# An antibody Fv against a Burkholderia DUF3331 protein

The antibody covers a patch of strands and neighboring loops on a DUF3331 domain-containing protein from Burkholderia. On this surface, exposed leucine and isoleucine side chains lie among positively charged arginines.

Target sequence: MPYRNPDEYFQPSDVKVFIVERPEADILVVCWSDPRSGYYGDQIWRLRIASKNGCCALSGKSIRRGDLVFRPATRPLPRNADAMILSGEIPPSS

Starting Fv: VH: QVQLVQSGAEVKKPGSSVKVSCKASGYTFTNSLISWVRQAPGQGLEYLGYIVIEYGLTNYNEKFKGRVTITADKSTSTAYMELSSLRSEDTAVYYCARLATRDMYSFSYDVWGQGTMVTVSS VL: DVVMTQSPLSLPVTLGQPASISCRSSQSLDEDDDDDYFNWFQQRPGQSPRRLIYKVSNRASGVPDRFSGSGSGTDFTLKISRVEAEDVGVYYCMQILDLPATFGQGTKLEIK

Folding the sequences together gives this model.
Amino acid sequence: MPYRNPDEYFQPSDVKVFIVERPEADILVVCWSDPRSGYYGDQIWRLRIASKNGCCALSGKSIRRGDLVFRPATRPLPRNADAMILSGEIPPSS
Amino acid sequence: QVQLVQSGAEVKKPGSSVKVSCKASGYTFTNSLISWVRQAPGQGLEYLGYIVIEYGLTNYNEKFKGRVTITADKSTSTAYMELSSLRSEDTAVYYCARLATRDMYSFSYDVWGQGTMVTVSS
Amino acid sequence: DVVMTQSPLSLPVTLGQPASISCRSSQSLDEDDDDDYFNWFQQRPGQSPRRLIYKVSNRASGVPDRFSGSGSGTDFTLKISRVEAEDVGVYYCMQILDLPATFGQGTKLEIK
């Protein structure tokens, strides 16, 4: 098996992320629980271009600037506004 | 050299469909999002839709009421835009444009096709 | 969708004089390091649009230094220090903070 190690990517151990539904190909509804960045039930996330490197909150995989990611889209900006999920981890339902 | 080459001009009757191709070369096709925009004579740019090549994920401008379909063929590095139930107001130049998401330090449509004139007339 | 509003829509300019085009977005483009999300395009008569300015103020390859971009948040400006005959065309601003990317209405620059 290819070695894939959480230490290779930032992966907050306290974060709980759950995809509640995918109402559109470019929209997720996410339940988010993290002592540092808050609790959000049914948070709307939208497809965006990652502006910074980071880690996928769902898989722990590395995210590079320019990757297509889902991010929280609510206003005012939530405390987890920097959270990202790689779009490839959630293939289109169709 | 990164290029997008579109299919040739078309003359269509109202009620018919048109399918415009956009062949990409000079880069890894699956690392891109291809958008389609059009421009009626003397008018501005109007968004039609996009496809994320790697995943086949599409978004469409609601104005077109399901008349537009965007697809891609990874084996030929070609994106397609099909517009059905054509009307005279669909007369325009249709462009494809690349958004390079992984290989560029800026987020922009950096490469455009040459445009495809579609004329809808009786 | 983010609405981009350009002013003016028609810009007649005397050759050799400066020109200025404004663009306003319906929401702030200041998320993250916000200069990534704003672009200017030039479309000469009979040609495809081409990238003019990226990241608010960076000239694309081959763009003369008489073109400059500035702005932040919701307000952005394109300036041409001395208009030349080759600058005739339509100029579009564009945001890509939120997909799909959206364009301003265009500003038609003409020599009067």

Numbering runs sequentially along each chain, not by an antibody scheme. All structures and binding effects described here are computed predictions rather than measurements. Each step makes one or more replacements in the parent, the best design so far.

## Around target I49 and L47

Step 1 makes the heavy-chain replacement F107Q in CDR-H3, where the phenylalanine rests against target I49, S51, R65 and G66. The calculation strongly disfavors it. No reliable pose emerges, but a flexible, polar amide is probably a poor substitute for a broad nonpolar ring.

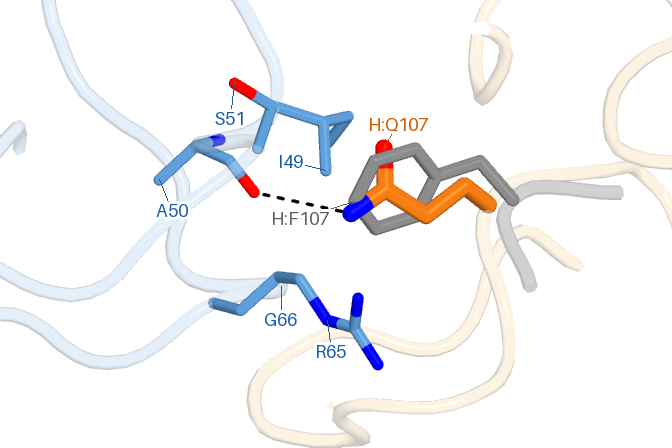
Heavy-chain F107Q is shown with the old side chain in gray, the new one in orange, and target I49, A50, S51, R65 and G66 in blue. In every panel, a dashed line is a polar contact in that particular model; the text goes by what most predictions agree on, which may be fewer bonds.

Step 2, heavy-chain F107L, exchanges the same ring for leucine. The variant is inferior by the score. Its placement is uncertain, though the result suggests that hydrophobicity alone is not enough here.

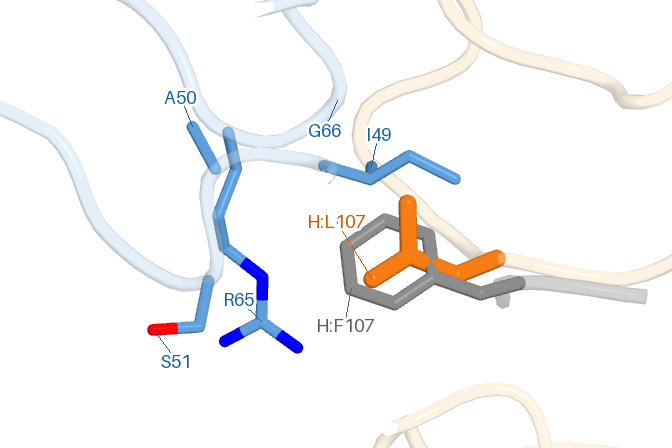
Heavy-chain F107L is shown with target I49, A50, S51, R65 and G66.

Step 3 is heavy-chain L99I, at a CDR-H3 leucine that also touches target I49. This is predicted to weaken binding greatly. The model settles on no dependable pose. Since the two residues are isomers, shape is the likely cause: isoleucine branches closer to the backbone.

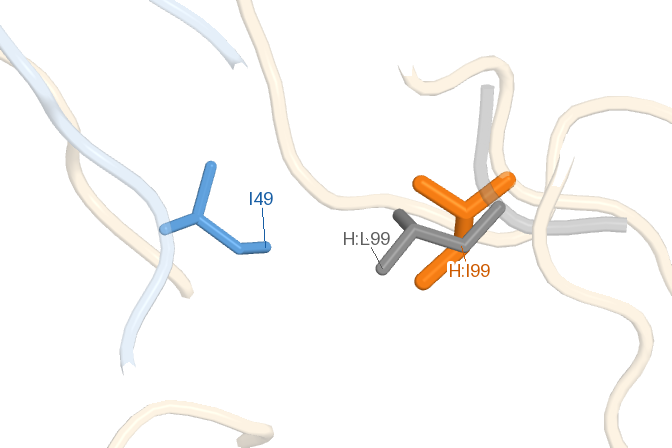
Heavy-chain L99I is laid onto the parent's pose beside target I49.

In step 4, heavy-chain F107I replaces the ring that spans target I49, S51, R65 and G66. By the model, the variant is less likely to bind. Isoleucine reaches only I49, and although light-chain Y37 gains contacts, the heavy chain loses others with target A25, L68 and S87. The smaller side chain apparently covers too little of the patch.

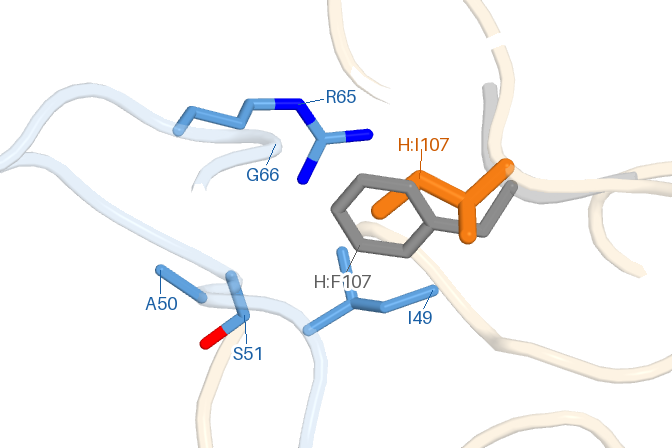
Heavy-chain F107I appears beside target I49, A50, S51, R65 and G66.

Step 5 moves to CDR-L3 with light-chain L99Y, at a leucine lying against target L47. The result is far inferior by the score. No trustworthy pose is available, so crowding by the larger tyrosine is only a possible explanation.

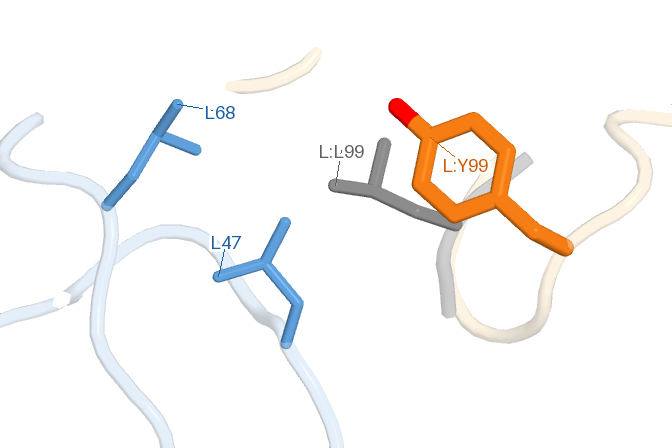
Light-chain L99Y is laid onto the parent's pose near target L47 and L68.

Step 6 combines heavy-chain L99M + T101H + F107M with light-chain E31G. In the parent, heavy-chain L99 touches target I49, T101 touches L68, and F107 covers its patch around I49, while light-chain E31 forms salt bridges with target R48 and R75. The combination is predicted to impair binding. The pose shifts, both methionines touch only I49, and neither histidine nor glycine holds a steady contact. Lost packing and lost charge pairing may both contribute, but their shares cannot be separated.

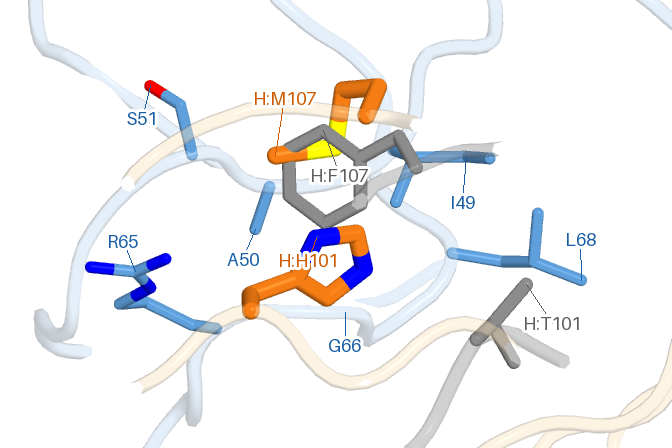
Heavy-chain F107M + T101H is shown with target I49, A50, S51, R65, G66 and L68.

## The CDR-H2 and CDR-H3 loops

Step 7 is heavy-chain T58I, at a CDR-H2 threonine that only grazes target A25. The calculation favors it, and it becomes the parent. Isoleucine makes the same marginal contact, and heavy-chain Y55 loses its packing against target S87. The contacts do not explain the gain.

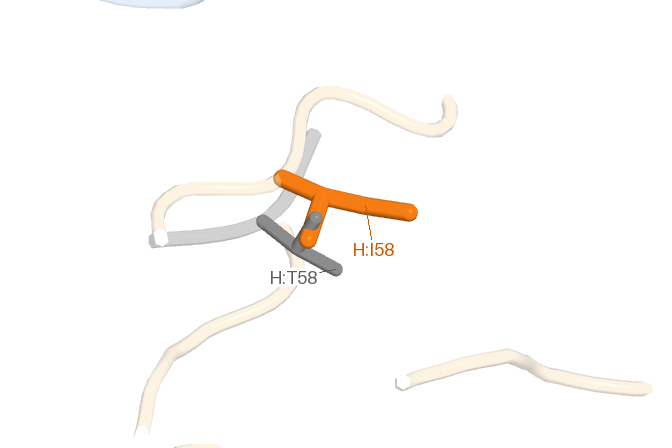
Heavy-chain T58I is shown with no target residue close enough to draw.

Step 8, heavy-chain F107H, puts a different ring where phenylalanine meets target I49, S51, R65 and G66. Binding is predicted to weaken sharply. Histidine retains only the I49 contact, which suggests that a smaller, more polar ring cannot do the same job.

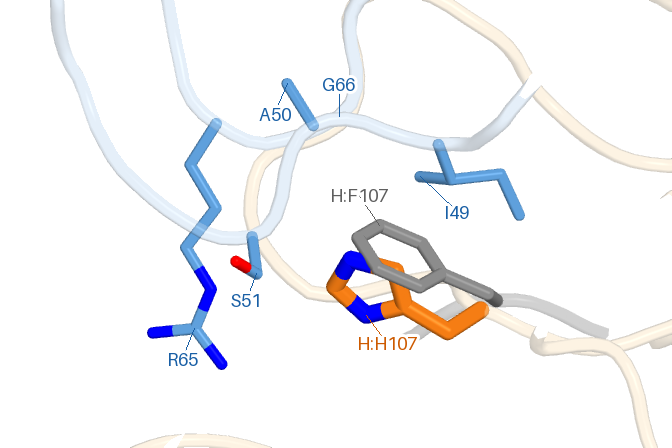
Heavy-chain F107H appears with target I49, A50, S51, R65 and G66.

## The light chain near target R48

Step 9 makes the light-chain replacement E31Y in CDR-L1, where the current parent's glutamate pairs with target R48. It is predicted to strengthen binding and is carried forward. Tyrosine lies against target R71 and L77 and hydrogen-bonds to the backbone of P72 and A81. Elsewhere, light-chain S28 and L97 gain backbone hydrogen bonds to target R75 and R48, respectively, and light-chain D98 gains a salt bridge with R46. A ring that packs while its hydroxyl bonds to backbone plausibly offers more than a salt bridge competing with water.

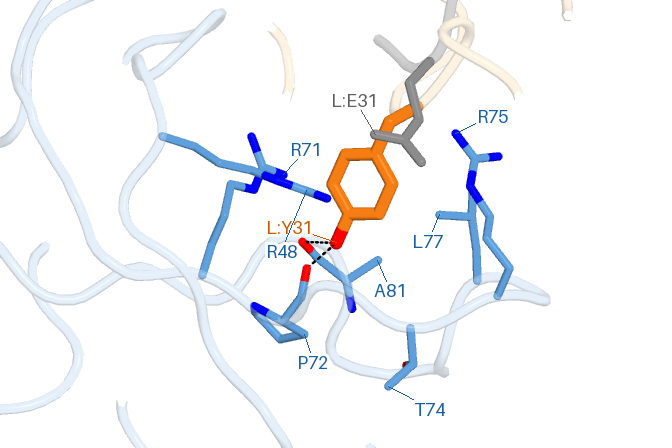
Light-chain E31Y is shown among target R48, R71, P72, T74, R75, L77 and A81.

Step 10 joins heavy-chain G56L to light-chain L97V + D98S + L99T. The CDR-H2 glycine just brushes target P92. In CDR-L3, L97 and L99 pack against target R48 and L47 and make backbone hydrogen bonds along that strand, while D98 pairs with R46 and R48. By the model, this variant is much less likely to bind. It cannot be placed reliably. Losing the acid and trimming both leucines may loosen the hold on the strand, though replacing glycine could also strain CDR-H2.

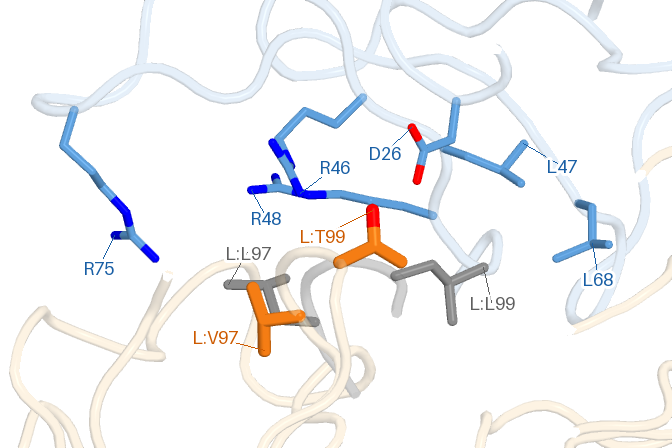
Light-chain L99T + L97V is laid onto the parent's pose near target D26, R46, L47, R48, L68 and R75.

## Around target S51, R65 and G66

Step 11 applies heavy-chain F107Q to the present parent, whose ring contacts target I49, A50, S51 and R65. The variant is inferior by the score. Glutamine finds no steady partner, and light-chain Y31 and L99 each lose some contact. The ring may therefore help seat the light chain as well.

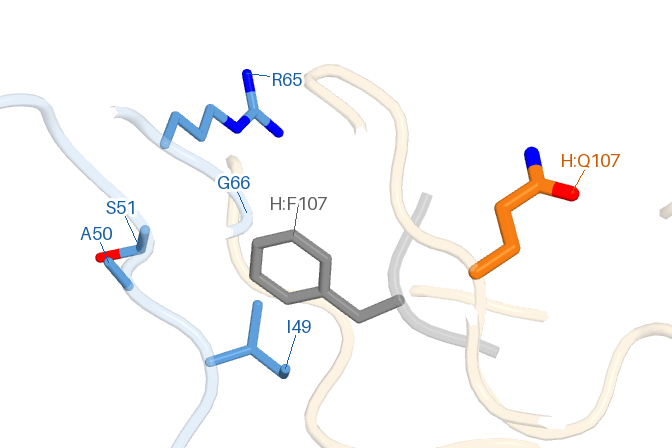
Heavy-chain F107Q is shown beside target I49, A50, S51, R65 and G66.

Step 12 combines heavy-chain D103S + M104Y + Y109F in CDR-H3 with light-chain D35N in CDR-L1. The methionine skims target R65 and G66, and the other old residues have no steady contact. The calculation favors the set, which becomes the parent. Heavy-chain Y104 packs against target R65 and makes a backbone hydrogen bond to it, while S103 lightly touches R65 and G66. The new phenylalanine and asparagine remain unengaged. Heavy-chain Y50 and light-chain Y31 gain packing, although light-chain Y31 and D32 lose hydrogen bonds. The closer hold on R65 is a plausible contributor, but no replacement is tested alone.

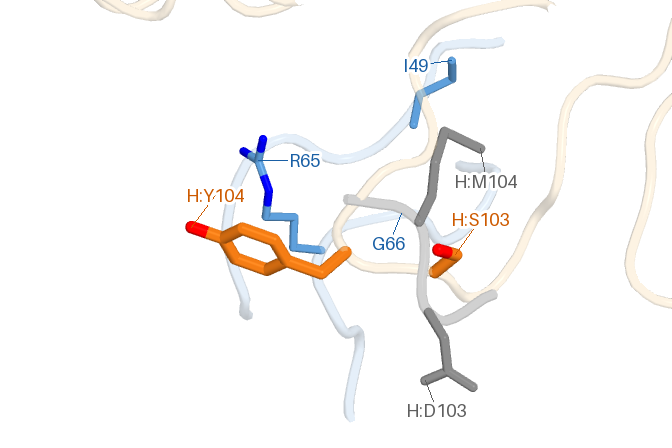
Heavy-chain M104Y + D103S appears with target I49, R65 and G66.

Step 13 pairs heavy-chain F107L, at the ring over target I49, with light-chain D32F + D34S + D36S. Among these CDR-L1 aspartates, D32 forms salt bridges with target K52 and R71, D34 hydrogen-bonds to S51, and D36 pairs with R65. The set is predicted to impair binding severely. No convincing pose results. Removing acids that face a basic surface is probably costly, but F107L is already unfavorable alone in step 2.

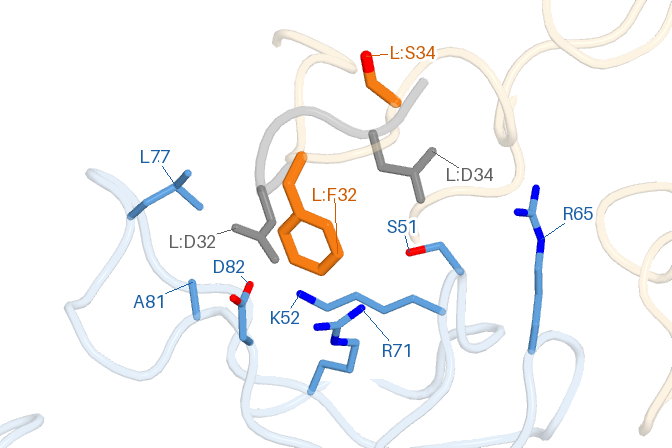
Light-chain D32F + D34S is shown with target S51, K52, R65, R71, L77, A81 and D82.

Step 14 makes heavy-chain Y55L + Y104D + F107N with light-chain L97Q. In the parent, heavy-chain Y55 rests on target S87 and G88, Y104 holds R65, and F107 covers I49, A50, S51 and R65. Light-chain L97 has packing and a backbone hydrogen bond with target R48. The variant is about level by the score, and the parent stays. The new heavy-chain residues make faint contact at most, and light-chain Q97 keeps only the hydrogen bond. The pose shifts, bringing heavy-chain N31, L33 and Y50 to target R64, G66 and I49, respectively, at the expense of contacts with D26 and L68. This rearrangement may offset the losses, so the tie does not show that the ring is dispensable in the parent's pose.

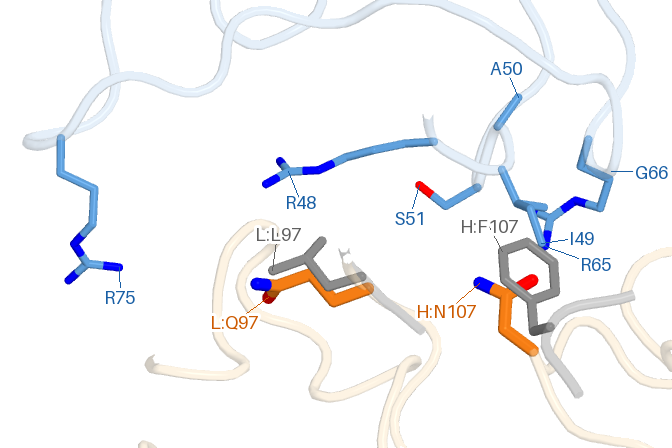
Heavy-chain F107N and light-chain L97Q appear with target R48, I49, A50, S51, R65, G66 and R75.

Step 15 makes heavy-chain F107L alone, again at the ring covering target I49, A50, S51 and R65. The calculation disfavors it heavily. Leucine keeps I49 and S51 but misses A50 and R65. Despite some light-chain gains, heavy-chain Y50 and N59 lose contacts with target D26. Leucine seems to lack the breadth this pose calls for.

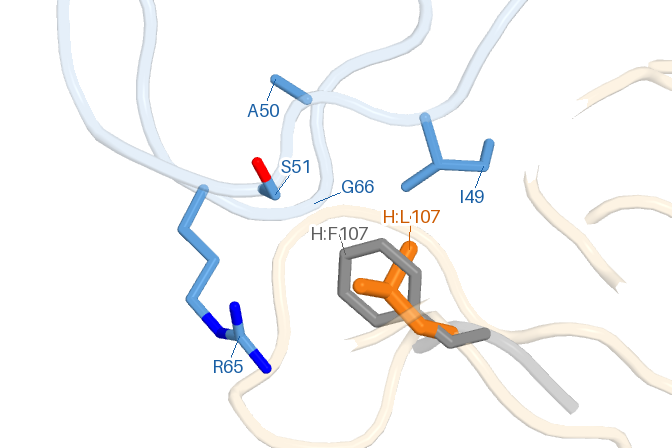
Heavy-chain F107L is shown near target I49, A50, S51, R65 and G66.

Step 16 is heavy-chain R102K, at a CDR-H3 arginine whose backbone hydrogen-bonds to that of target G66. Predicted binding is essentially unchanged, and the parent is retained. Lysine keeps the bond, while contacts around light-chain Y31 reshuffle. The tolerance probably reflects a conserved charge and a bond that does not use the side chain.

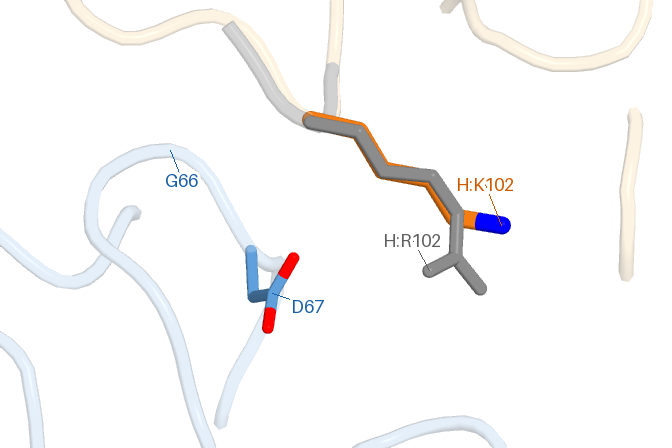
Heavy-chain R102K appears beside target G66 and D67.

## The whole interface

The best design is the one from step 12, which is far superior to the start by the score and has a confidently predicted interface. It carries heavy-chain T58I + D103S + M104Y + Y109F and light-chain E31Y + D35N.

Final Fv: VH: QVQLVQSGAEVKKPGSSVKVSCKASGYTFTNSLISWVRQAPGQGLEYLGYIVIEYGLINYNEKFKGRVTITADKSTSTAYMELSSLRSEDTAVYYCARLATRSYYSFSFDVWGQGTMVTVSS VL: DVVMTQSPLSLPVTLGQPASISCRSSQSLDYDDDNDYFNWFQQRPGQSPRRLIYKVSNRASGVPDRFSGSGSGTDFTLKISRVEAEDVGVYYCMQILDLPATFGQGTKLEIK

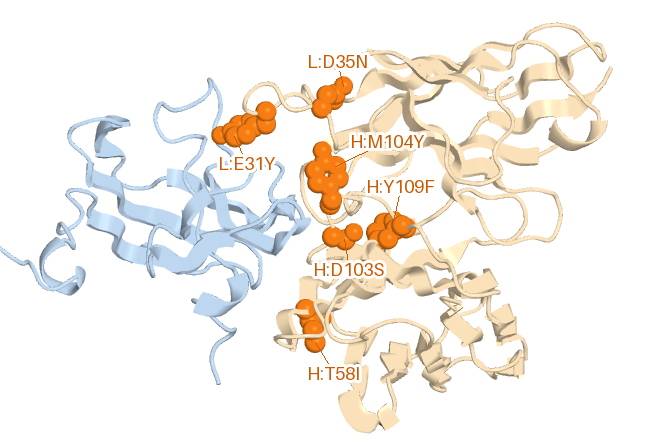
The final complex is shown with the target in pale blue, the binder in pale orange, and side chains that differ from the start as orange spheres.

The predictions favor closely fitted nonpolar side chains over target I49 and L47: phenylalanine at heavy-chain 107 and leucine at position 99 of both chains. Around this center, they favor tyrosine at light-chain 31, which both packs and bonds to target backbone, and isoleucine at heavy-chain 58, for reasons the contacts leave open. Tyrosine at heavy-chain 104, against target R65, is supported only as part of a group. Acids at light-chain 32, 36 and 98 complement the target's basic residues and appear worth keeping, though that evidence also comes from combined replacements. Heavy-chain 102 accepts arginine or lysine.

In this pose, the predictions argue against aliphatic or polar substitutes at heavy-chain 107, isoleucine at heavy-chain 99, and tyrosine at light-chain 99. At these central positions, shape appears to matter as well as hydrophobicity.